A nanobody against the strand and helix of a PqqD family protein

The surface this nanobody covered, on a PqqD family protein from an Acidobacteriota bacterium, consisted of an exposed strand edge and a neighbouring helix rich in acidic side chains, with hydrophobic residues between them. All structures and outcomes here were computed, with each verdict drawn from a predicted interface and none from an experiment.

Target sequence: MMAEISVQGHGPSTRRIRQSAQVVSSQLGDAGVLVHLRTNRIFEVNATGLRIWELAGQGRTLAEMEDTLRGEFDVEPARLRTELLDLVSELSREGLLETEGEN

Starting nanobody: EVQLQASGGGLVQPGGSLRLSCAASGIDDDVPSVSWYRQAPGKQREVVATILRGFLKMYQDSVEGRFTISRDMAKNTVYLQMNSLKPEDTAVYFCNARVSPDDPEDYWGQGTQVTVSS

Modelled complex:
């Protein structure tokens, strides 16, 4: 019942995303490794995934993250939105990202 | 309806390798998220590895460095390459798919037995 990616007709685009304090990260070239200190799960993310993680550390909304990523990656807008939502949902389910107002 | 078929299990000696396959059908696009779970006798089912599109791979600590999850987009199939197998890896392995972030219901394949024994 806890994690909700979508809200009020527009999904989570107006809610701020933040990194969990329980996660440590490191960079390997353009890619990254995230480790959740409580679950001991290890996450390998590609350049896009690492960038999304970094933007979440800046207290952005999903709308702001999407706008930034559109300018940085050559990806069809509809595909970018779908993939961003999928990744944010998975990272939230695993406790790596938190949406403001959800605990 | 999404259907998953897991295969590739077997009997192997400690230190050996196996490759599990999870083939998805009933969907025109790739499945966004596929996970491998395992269940040893008397234990709860646990996640082993997950692949999300081309962005993210997750591993349980005990298999990191030994197992590799990968995807063949043309065949809509996810693989789990298991190297340096240990007796502790003995379990029934299941694949699981999630096709939408908003859908609480997962899809499960039938299990495939992996046995690591002298």
């Amino acid at each position: 019942m806890m994690a909700e990616i979508s809200v009020q007709g527009h999904g989570p685009s107006t809610r701020r995303i933040r990194q969990s304090a329980q996660v440590v990260s490191s960079q390997l070239g353009d890619a990254g490794v995230l480790v959740h200190l409580r679950t001991n799960r290890i996450f390998e993310v590609n350049a896009t995934g690492l960038r999304i993680w970094e933007l979440a550390g800046q207290g952005r909304t999903l709308a702001e993250m999407e706008d930034t990523l559109r300018g940085e990656f050559d990806v069809e807008p509809a595909r970018l939105r779908t993939e961003l939502l999928d990744l944010v949902s998975e990272l939230s389910r695993e406790g790596l990202l938190e949406t403001e107002g959800e605990n | 309806e999404v259907q998953l078929q897991a295969s590739g299990g077997g009997l192997v000696q400690p230190g050996g390798s196996l490759r599990l396959s999870c083939a998805a059908s009933g969907i025109d696009d790739d499945v966004p998220s596929v996970s491998w779970y395992r269940q040893a006798p008397g234990k709860q089912r646990e996640v082993v590895a997950t692949i999300l599109r081309g962005f993210l791979k997750m591993y349980q600590d005990s298999v990191e460095g030994r197992f590799t999850i990968s995807r063949d987009m043309a065949k809509n199939t996810v693989y789990l390459q298991m190297n340096s197998l240990k007796p502790e890896d003995t379990a029934v392995y299941f694949c699981n798919a999630r096709v939408s972030p908003d859908d609480p219901e997962d899809y499960w394949g039938q299990g495939t037995q992996v046995t690591v024994s002298s």

Numbering runs sequentially along each chain and follows no antibody scheme. In the starting model, the binder's CDR2 lay along the target strand, with binder Phe55, Lys57 and Tyr59 making backbone hydrogen bonds to target Asn46, Glu44 and Ile42, respectively. CDR3 reached the helix, where binder Arg98 paired with target Glu90. Each mutant was made from the best design so far, called the template, and compared with it.

Together, p.Phe55Tyr, p.Leu56Lys, p.Arg98Glu and p.Asp102Glu in the binder were expected to lower affinity sharply, and no reliable pose emerged. Binder Leu56 had rested against target Phe43, Val45, Leu87 and Leu91, an unpromising place for lysine's charge, while glutamate at 98 would face target Glu90. Either could have hurt, but the mutations were not separated.

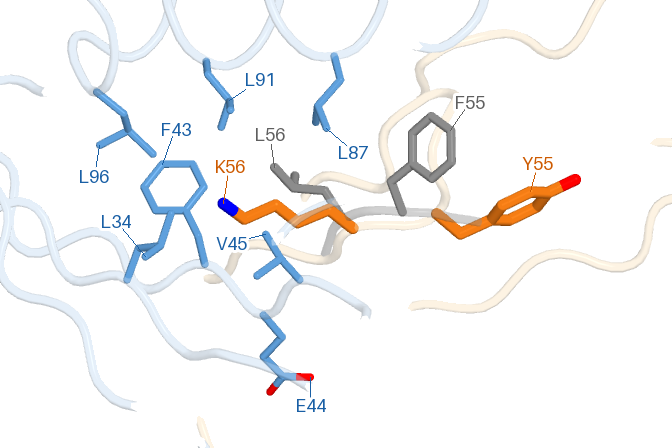
Binder p.Leu56Lys and p.Phe55Tyr laid onto the template's pose near target Phe43, Val45, Leu87 and Leu91, with old side chains gray, new ones orange and target residues blue. In every panel, a dashed line is a polar contact in that particular model; the text counts only contacts that most of the models share.

The p.Met58Glu mutant lost much of its predicted affinity and could not be placed with confidence. Binder Met58 had lain against target Arg41 and Phe43. Although glutamate might seem a partner for that arginine, a carboxylate is probably a poor cover for the aromatic ring.

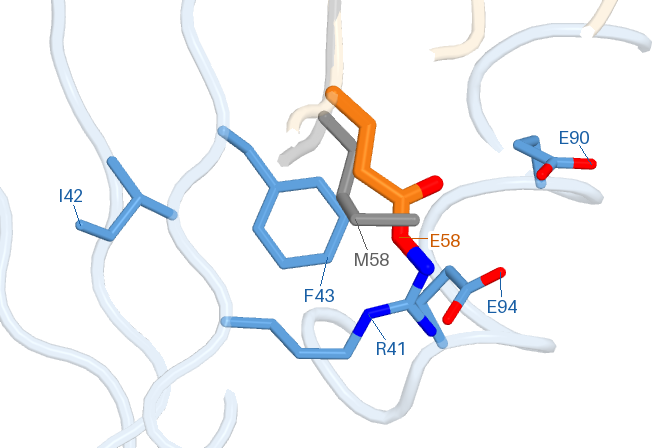
Binder p.Met58Glu with target Arg41, Ile42 and Phe43.

Introducing p.Lys57Thr, p.Met58Leu, p.Tyr59Ala and p.Arg98Glu greatly reduced predicted binding, leaving the pose uncertain. This rewrote the CDR2 stretch along target Ile42 to Glu44 and reversed the charge facing target Glu90. Backbone hydrogen bonds can survive such substitutions in principle, and the responsible mutation could not be identified.

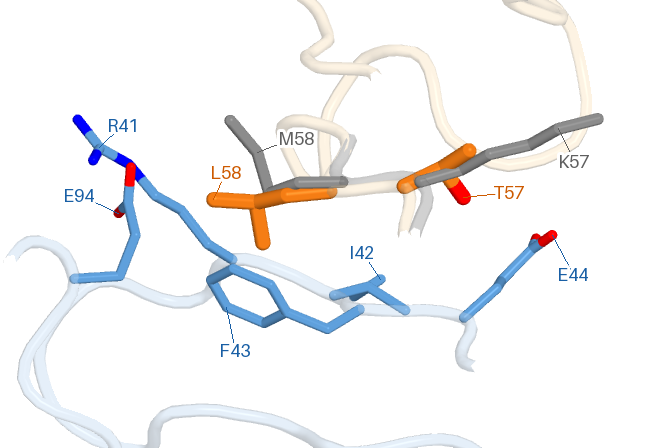
Binder p.Met58Leu and p.Lys57Thr laid onto the template's pose beside target Arg41 to Glu44.

With p.Arg98Asp alone, the binder ranked far below the template in predicted binding, without a dependable pose. Binder Arg98 had formed a salt bridge with target Glu90 while leaning on target Arg93. Aspartate removed the like charge beside that arginine, but losing the bridge and bringing an acid toward Glu90 apparently mattered more.

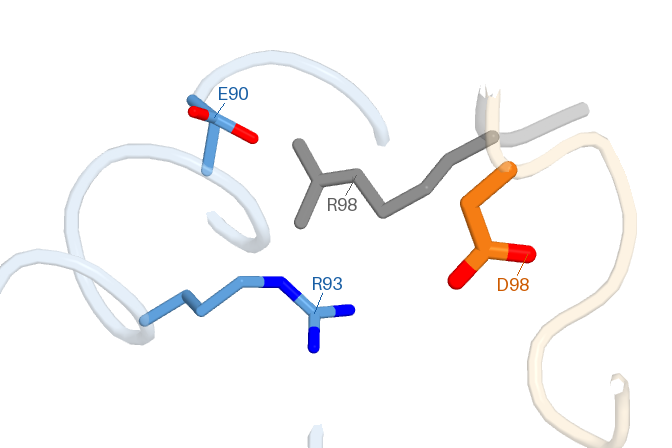
Binder p.Arg98Asp laid onto the template's pose near target Glu90 and Arg93.

Versus the template, p.Phe55Lys was predicted to bind much worse, and the model found no convincing arrangement. The ring of binder Phe55 had touched target Glu83 and Leu87. In this version of the loop, a positive charge near the acidic helix seemingly could not make up for that packing.

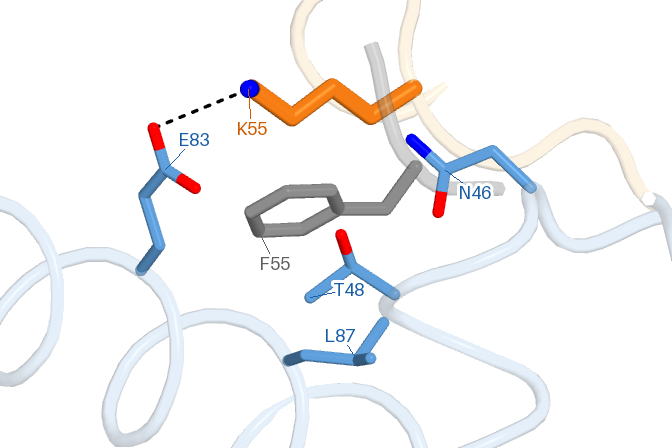
Binder p.Phe55Lys with target Asn46, Glu83 and Leu87.

Combining p.Leu52Tyr, p.Met58Leu, p.Tyr59Asn and p.Arg98Asp made predicted binding far weaker, with no trustworthy pose. Binder Leu52 had fitted against target Asp86, Leu87 and Glu90, where tyrosine might be crowded. However, p.Arg98Asp had been very damaging by itself, so little could be concluded about its companions.

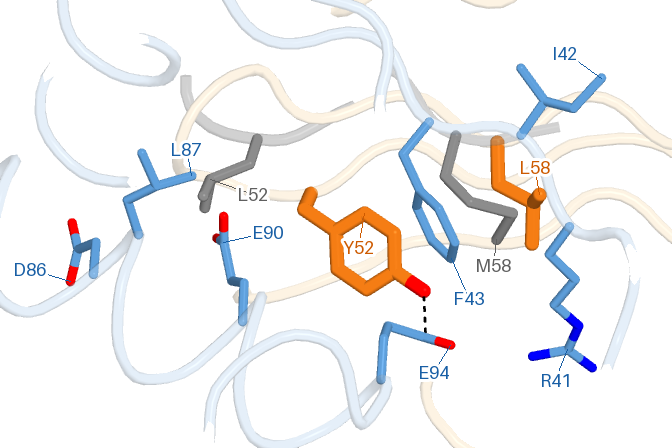
Binder p.Met58Leu and p.Leu52Tyr with target Arg41, Phe43, Asp86, Leu87 and Glu90.

The mutation p.Tyr59Arg in the binder was expected to raise affinity, and this mutant became the template. Tyrosine had simply rested on target Glu44. Arginine formed a salt bridge with it, lay against target Ile42 and preserved the backbone hydrogen bond there. Binder Glu64 also no longer sat close to target Glu44, so the gain plausibly came from better charge matching around that acid.

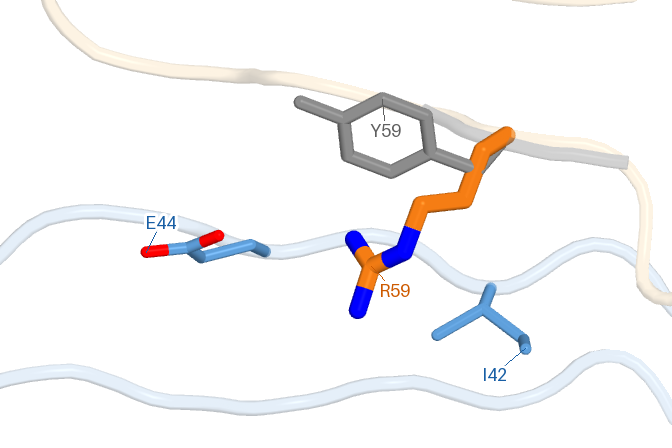
Binder p.Tyr59Arg with target Ile42 and Glu44.

The p.Phe55Arg mutant suffered a large loss of predicted affinity and had no well-defined pose. As with lysine, exchanging the ring that touched target Glu83 and Leu87 for a basic side chain was not tolerated with the surrounding residues unchanged.

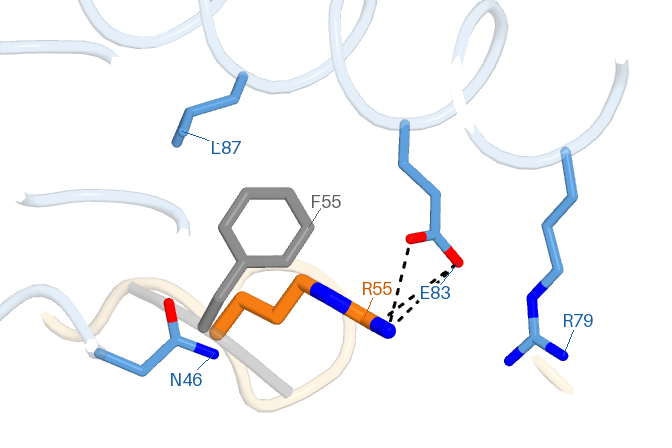
Binder p.Phe55Arg with target Asn46, Arg79, Glu83 and Leu87.

Introducing p.Arg53Gly, p.Gly54Asp, p.Phe55Arg and p.Leu56Met together raised predicted binding, and all were carried into the new template. Binder position 53 gave up its salt bridge to target Asp86, while Arg55 now bridged to both Glu83 and Asp86. Binder Asp54 kept the backbone hydrogen bond to target Asn46, despite lying near the like charge of Glu83. Binder Met56 still covered target Phe43, Val45 and Leu87 but touched Glu90 in place of Leu91, and binder Leu52 lost contact with Glu90.

Arginine at 55 thus depended on its neighbours. Perhaps removing binder Arg53 freed target Asp86, or shifting the glycine let the loop turn differently, but no single mutation could be credited.

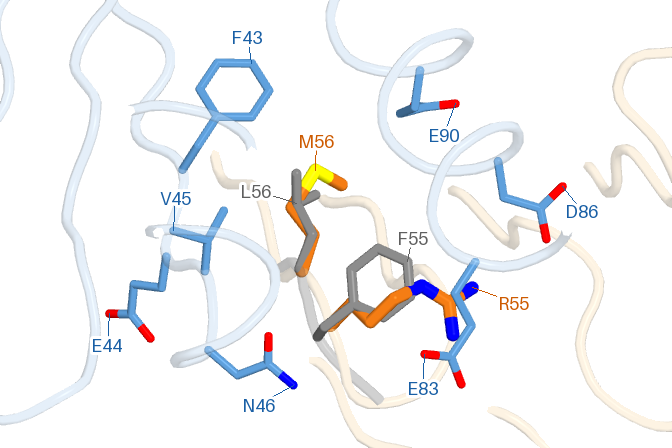
Binder p.Phe55Arg and p.Leu56Met with target Phe43, Val45, Asn46, Glu83, Asp86 and Glu90.

With p.Asp103Arg, the binder ranked alongside the template in predicted binding, and the template was retained. Neither side chain at this CDR3 position made a lasting contact with the target, which probably explains the indifference to charge reversal. A hydrogen bond appeared between binder Ser33 and target Glu90 without evident benefit.

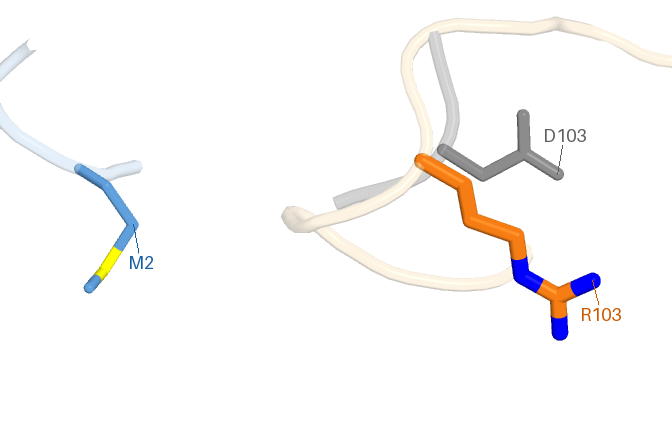
Binder p.Asp103Arg with target Met2.

Versus the template, p.Leu52Val was predicted to bind far worse. Valine still touched target Asp86 and Leu87 and added Glu90. Elsewhere, binder Ser33 bonded to target Glu90 and binder Met56 reached target Leu91, while binder Pro101 left target Ser89. These contacts did not explain so large a loss, though a shorter, beta-branched residue may have fitted the helix less well.

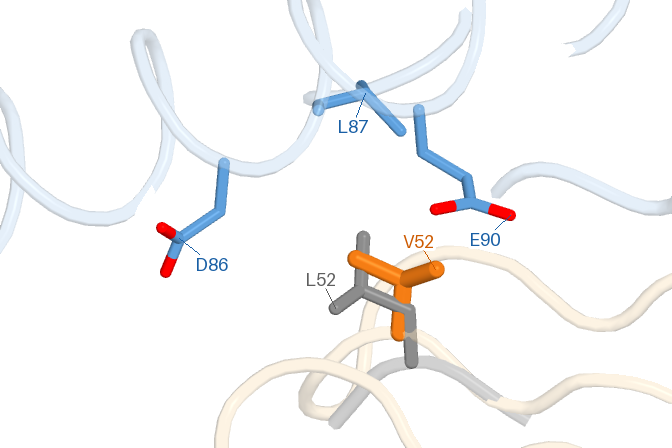
Binder p.Leu52Val with target Asp86, Leu87 and Glu90.

On the prediction, p.Met58Gly made binding weaker. Glycine only grazed target Arg41, Ile42 and Phe43, and binder Arg59 lost its salt bridge to target Glu44. New contacts from binder Ser33, Thr50 and Asp61, to target Glu90, Arg41 and Ile42 respectively, did not compensate. The methionine probably both covered this patch and steadied the adjoining strand.

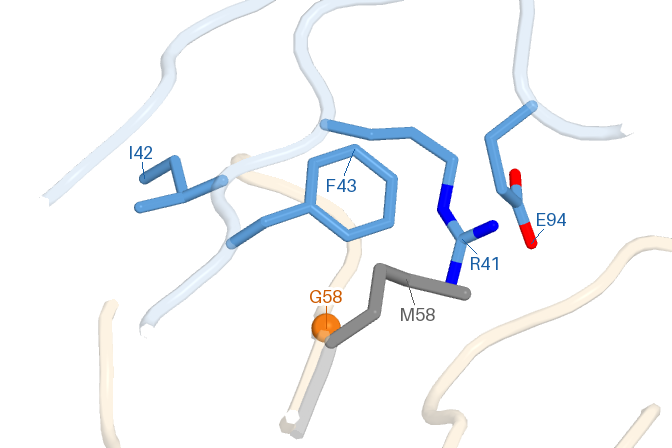
Binder p.Met58Gly with target Arg41, Ile42 and Phe43.

The mutation p.Met56Trp in the binder was expected to lower affinity greatly. Tryptophan kept target Phe43, Val45 and Leu87, and exchanged Glu90 for Leu91 and Glu94. The wider reach did not account for the result, but the rigid indole may have been too bulky for the space between strand and helix.

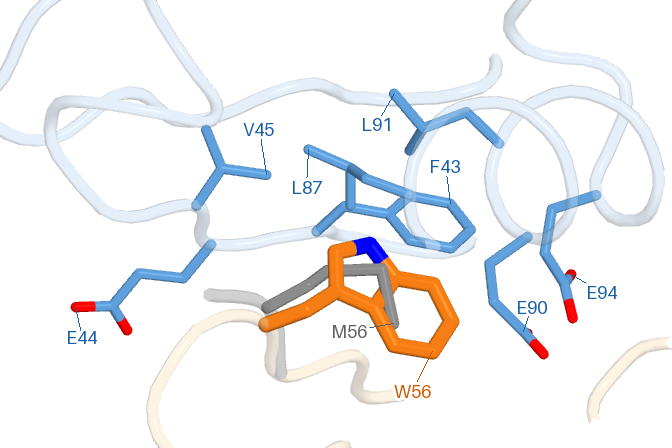
Binder p.Met56Trp with target Phe43, Val45, Leu87, Leu91 and Glu94.

The p.Asp103Met mutant kept roughly the same predicted affinity and was not adopted. Like aspartate and arginine, methionine found no stable partner on the target, suggesting that this position lay outside the working interface.

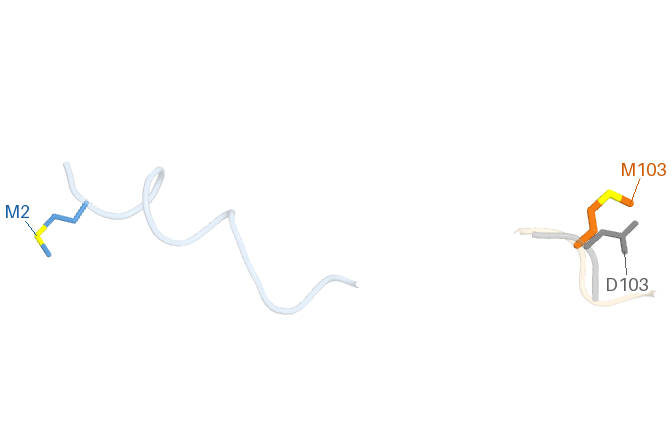
Binder p.Asp103Met with target Met2.

Introducing p.Arg98Lys lowered predicted binding. Lysine still leaned on target Arg93 but made no salt bridge to Glu90, which accepted a hydrogen bond from binder Ser33. Binder Pro101 also lost contact with target Asp86. Positive charge alone seemed insufficient, with the bridge probably needing arginine's reach and broad guanidinium group.

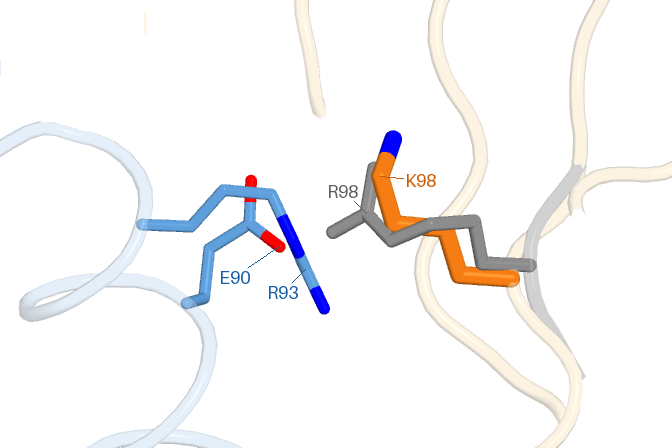
Binder p.Arg98Lys with target Glu90 and Arg93.

With p.Ser33Lys, p.Met56Tyr, p.Met58Tyr and p.Asp102Leu, the binder fell far below the template in predicted binding and lacked a credible pose. Binder Ser33 had only brushed target Glu90, and Asp102 had no consistent contact. Replacing both methionines around target Phe43 with rings was the likelier problem, although this mutant could not establish that.

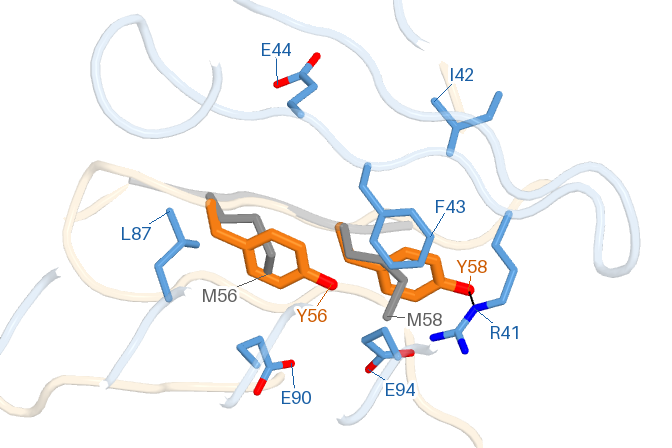
Binder p.Met56Tyr and p.Met58Tyr with target Arg41, Phe43, Leu87 and Glu90.

Versus the template, p.Met58His was predicted to bind much worse, with its placement unresolved. A polar, rigid imidazole presumably could not follow target Arg41 and Phe43 as methionine had. Since glycine had cost less, an ill-suited side chain here appeared worse than none.

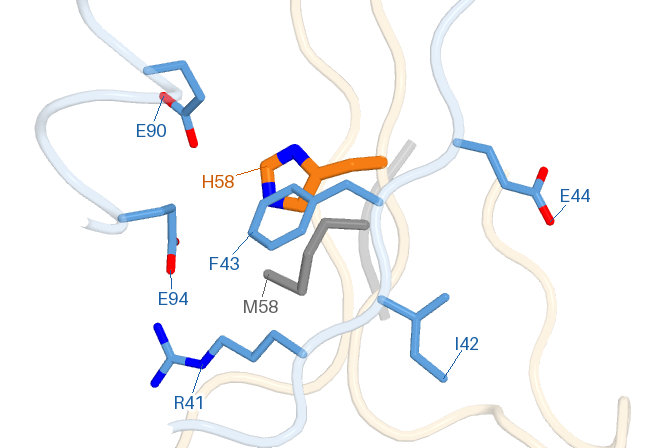
Binder p.Met58His laid onto the template's pose beside target Arg41 and Phe43.

According to the model, p.Arg55Lys made binding weaker. Lysine preserved the backbone hydrogen bond to target Asn46 and the salt bridge to Glu83, but lost the bridge to Asp86. A new hydrogen bond from binder Tyr37 to target Arg93 did not offset this. In the remodelled loop, arginine's forked tip seemed better able to span both acids.

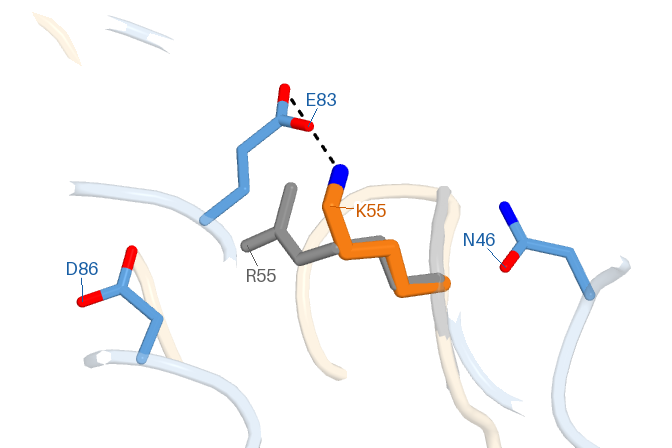
Binder p.Arg55Lys with target Asn46, Glu83 and Asp86.

The mutation p.Asp54Gln in the binder was expected to lower affinity severely. Glutamine kept the backbone hydrogen bond to target Asn46 and removed the like charge near Glu83, so the contacts offered no explanation. Aspartate, like the original glycine, readily occupies tight turns, and its value may have lain in shaping the loop.

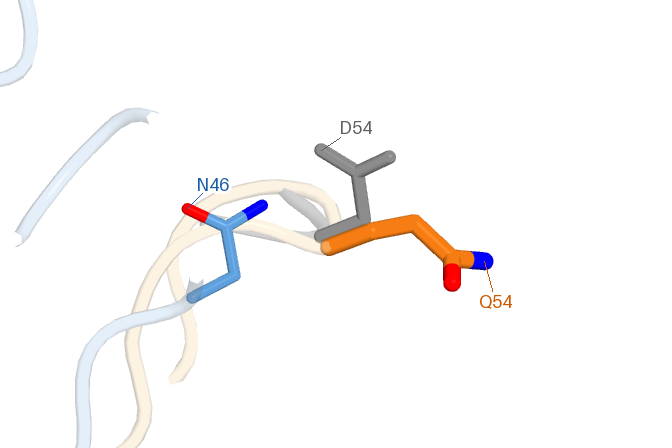
Binder p.Asp54Gln with target Asn46.

The best design overall carried p.Arg53Gly, p.Gly54Asp, p.Phe55Arg, p.Leu56Met and p.Tyr59Arg, all in CDR2. It was predicted to bind far better than the starting nanobody, with a confidently modelled interface.

Final nanobody: EVQLQASGGGLVQPGGSLRLSCAASGIDDDVPSVSWYRQAPGKQREVVATILGDRMKMRQDSVEGRFTISRDMAKNTVYLQMNSLKPEDTAVYFCNARVSPDDPEDYWGQGTQVTVSS

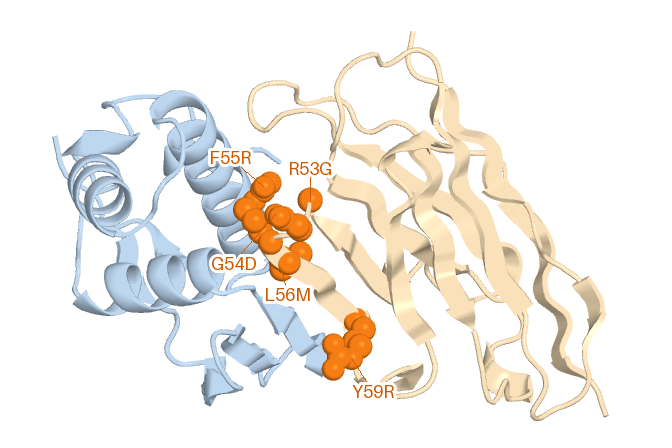
The whole final complex, with the target pale blue, the binder pale orange and side chains that differ from the start shown as orange spheres.

For this target, the predictions favored a CDR2 whose backbone bonded to target Ile42, Glu44 and Asn46, with arginines meeting the surrounding acids. Binder Arg59 served target Glu44, Arg98 served Glu90, and Arg55 served Glu83 and Asp86, though only in the loop that also carried Gly53, Asp54 and Met56. Between strand and helix, they favored medium-sized, nonaromatic hydrophobic side chains on the binder: leucine at 52 against target Asp86 and Leu87, methionine at 56 over Phe43, Val45 and Leu87, and methionine at 58 against Arg41 and Phe43.

The predictions argued against lysine in place of binder Arg55 or Arg98, an acid at 98, valine at 52, glutamine at 54, tryptophan at 56, and a polar or absent side chain at 58. Binder position 103 tolerated very different residues but offered no computed gain.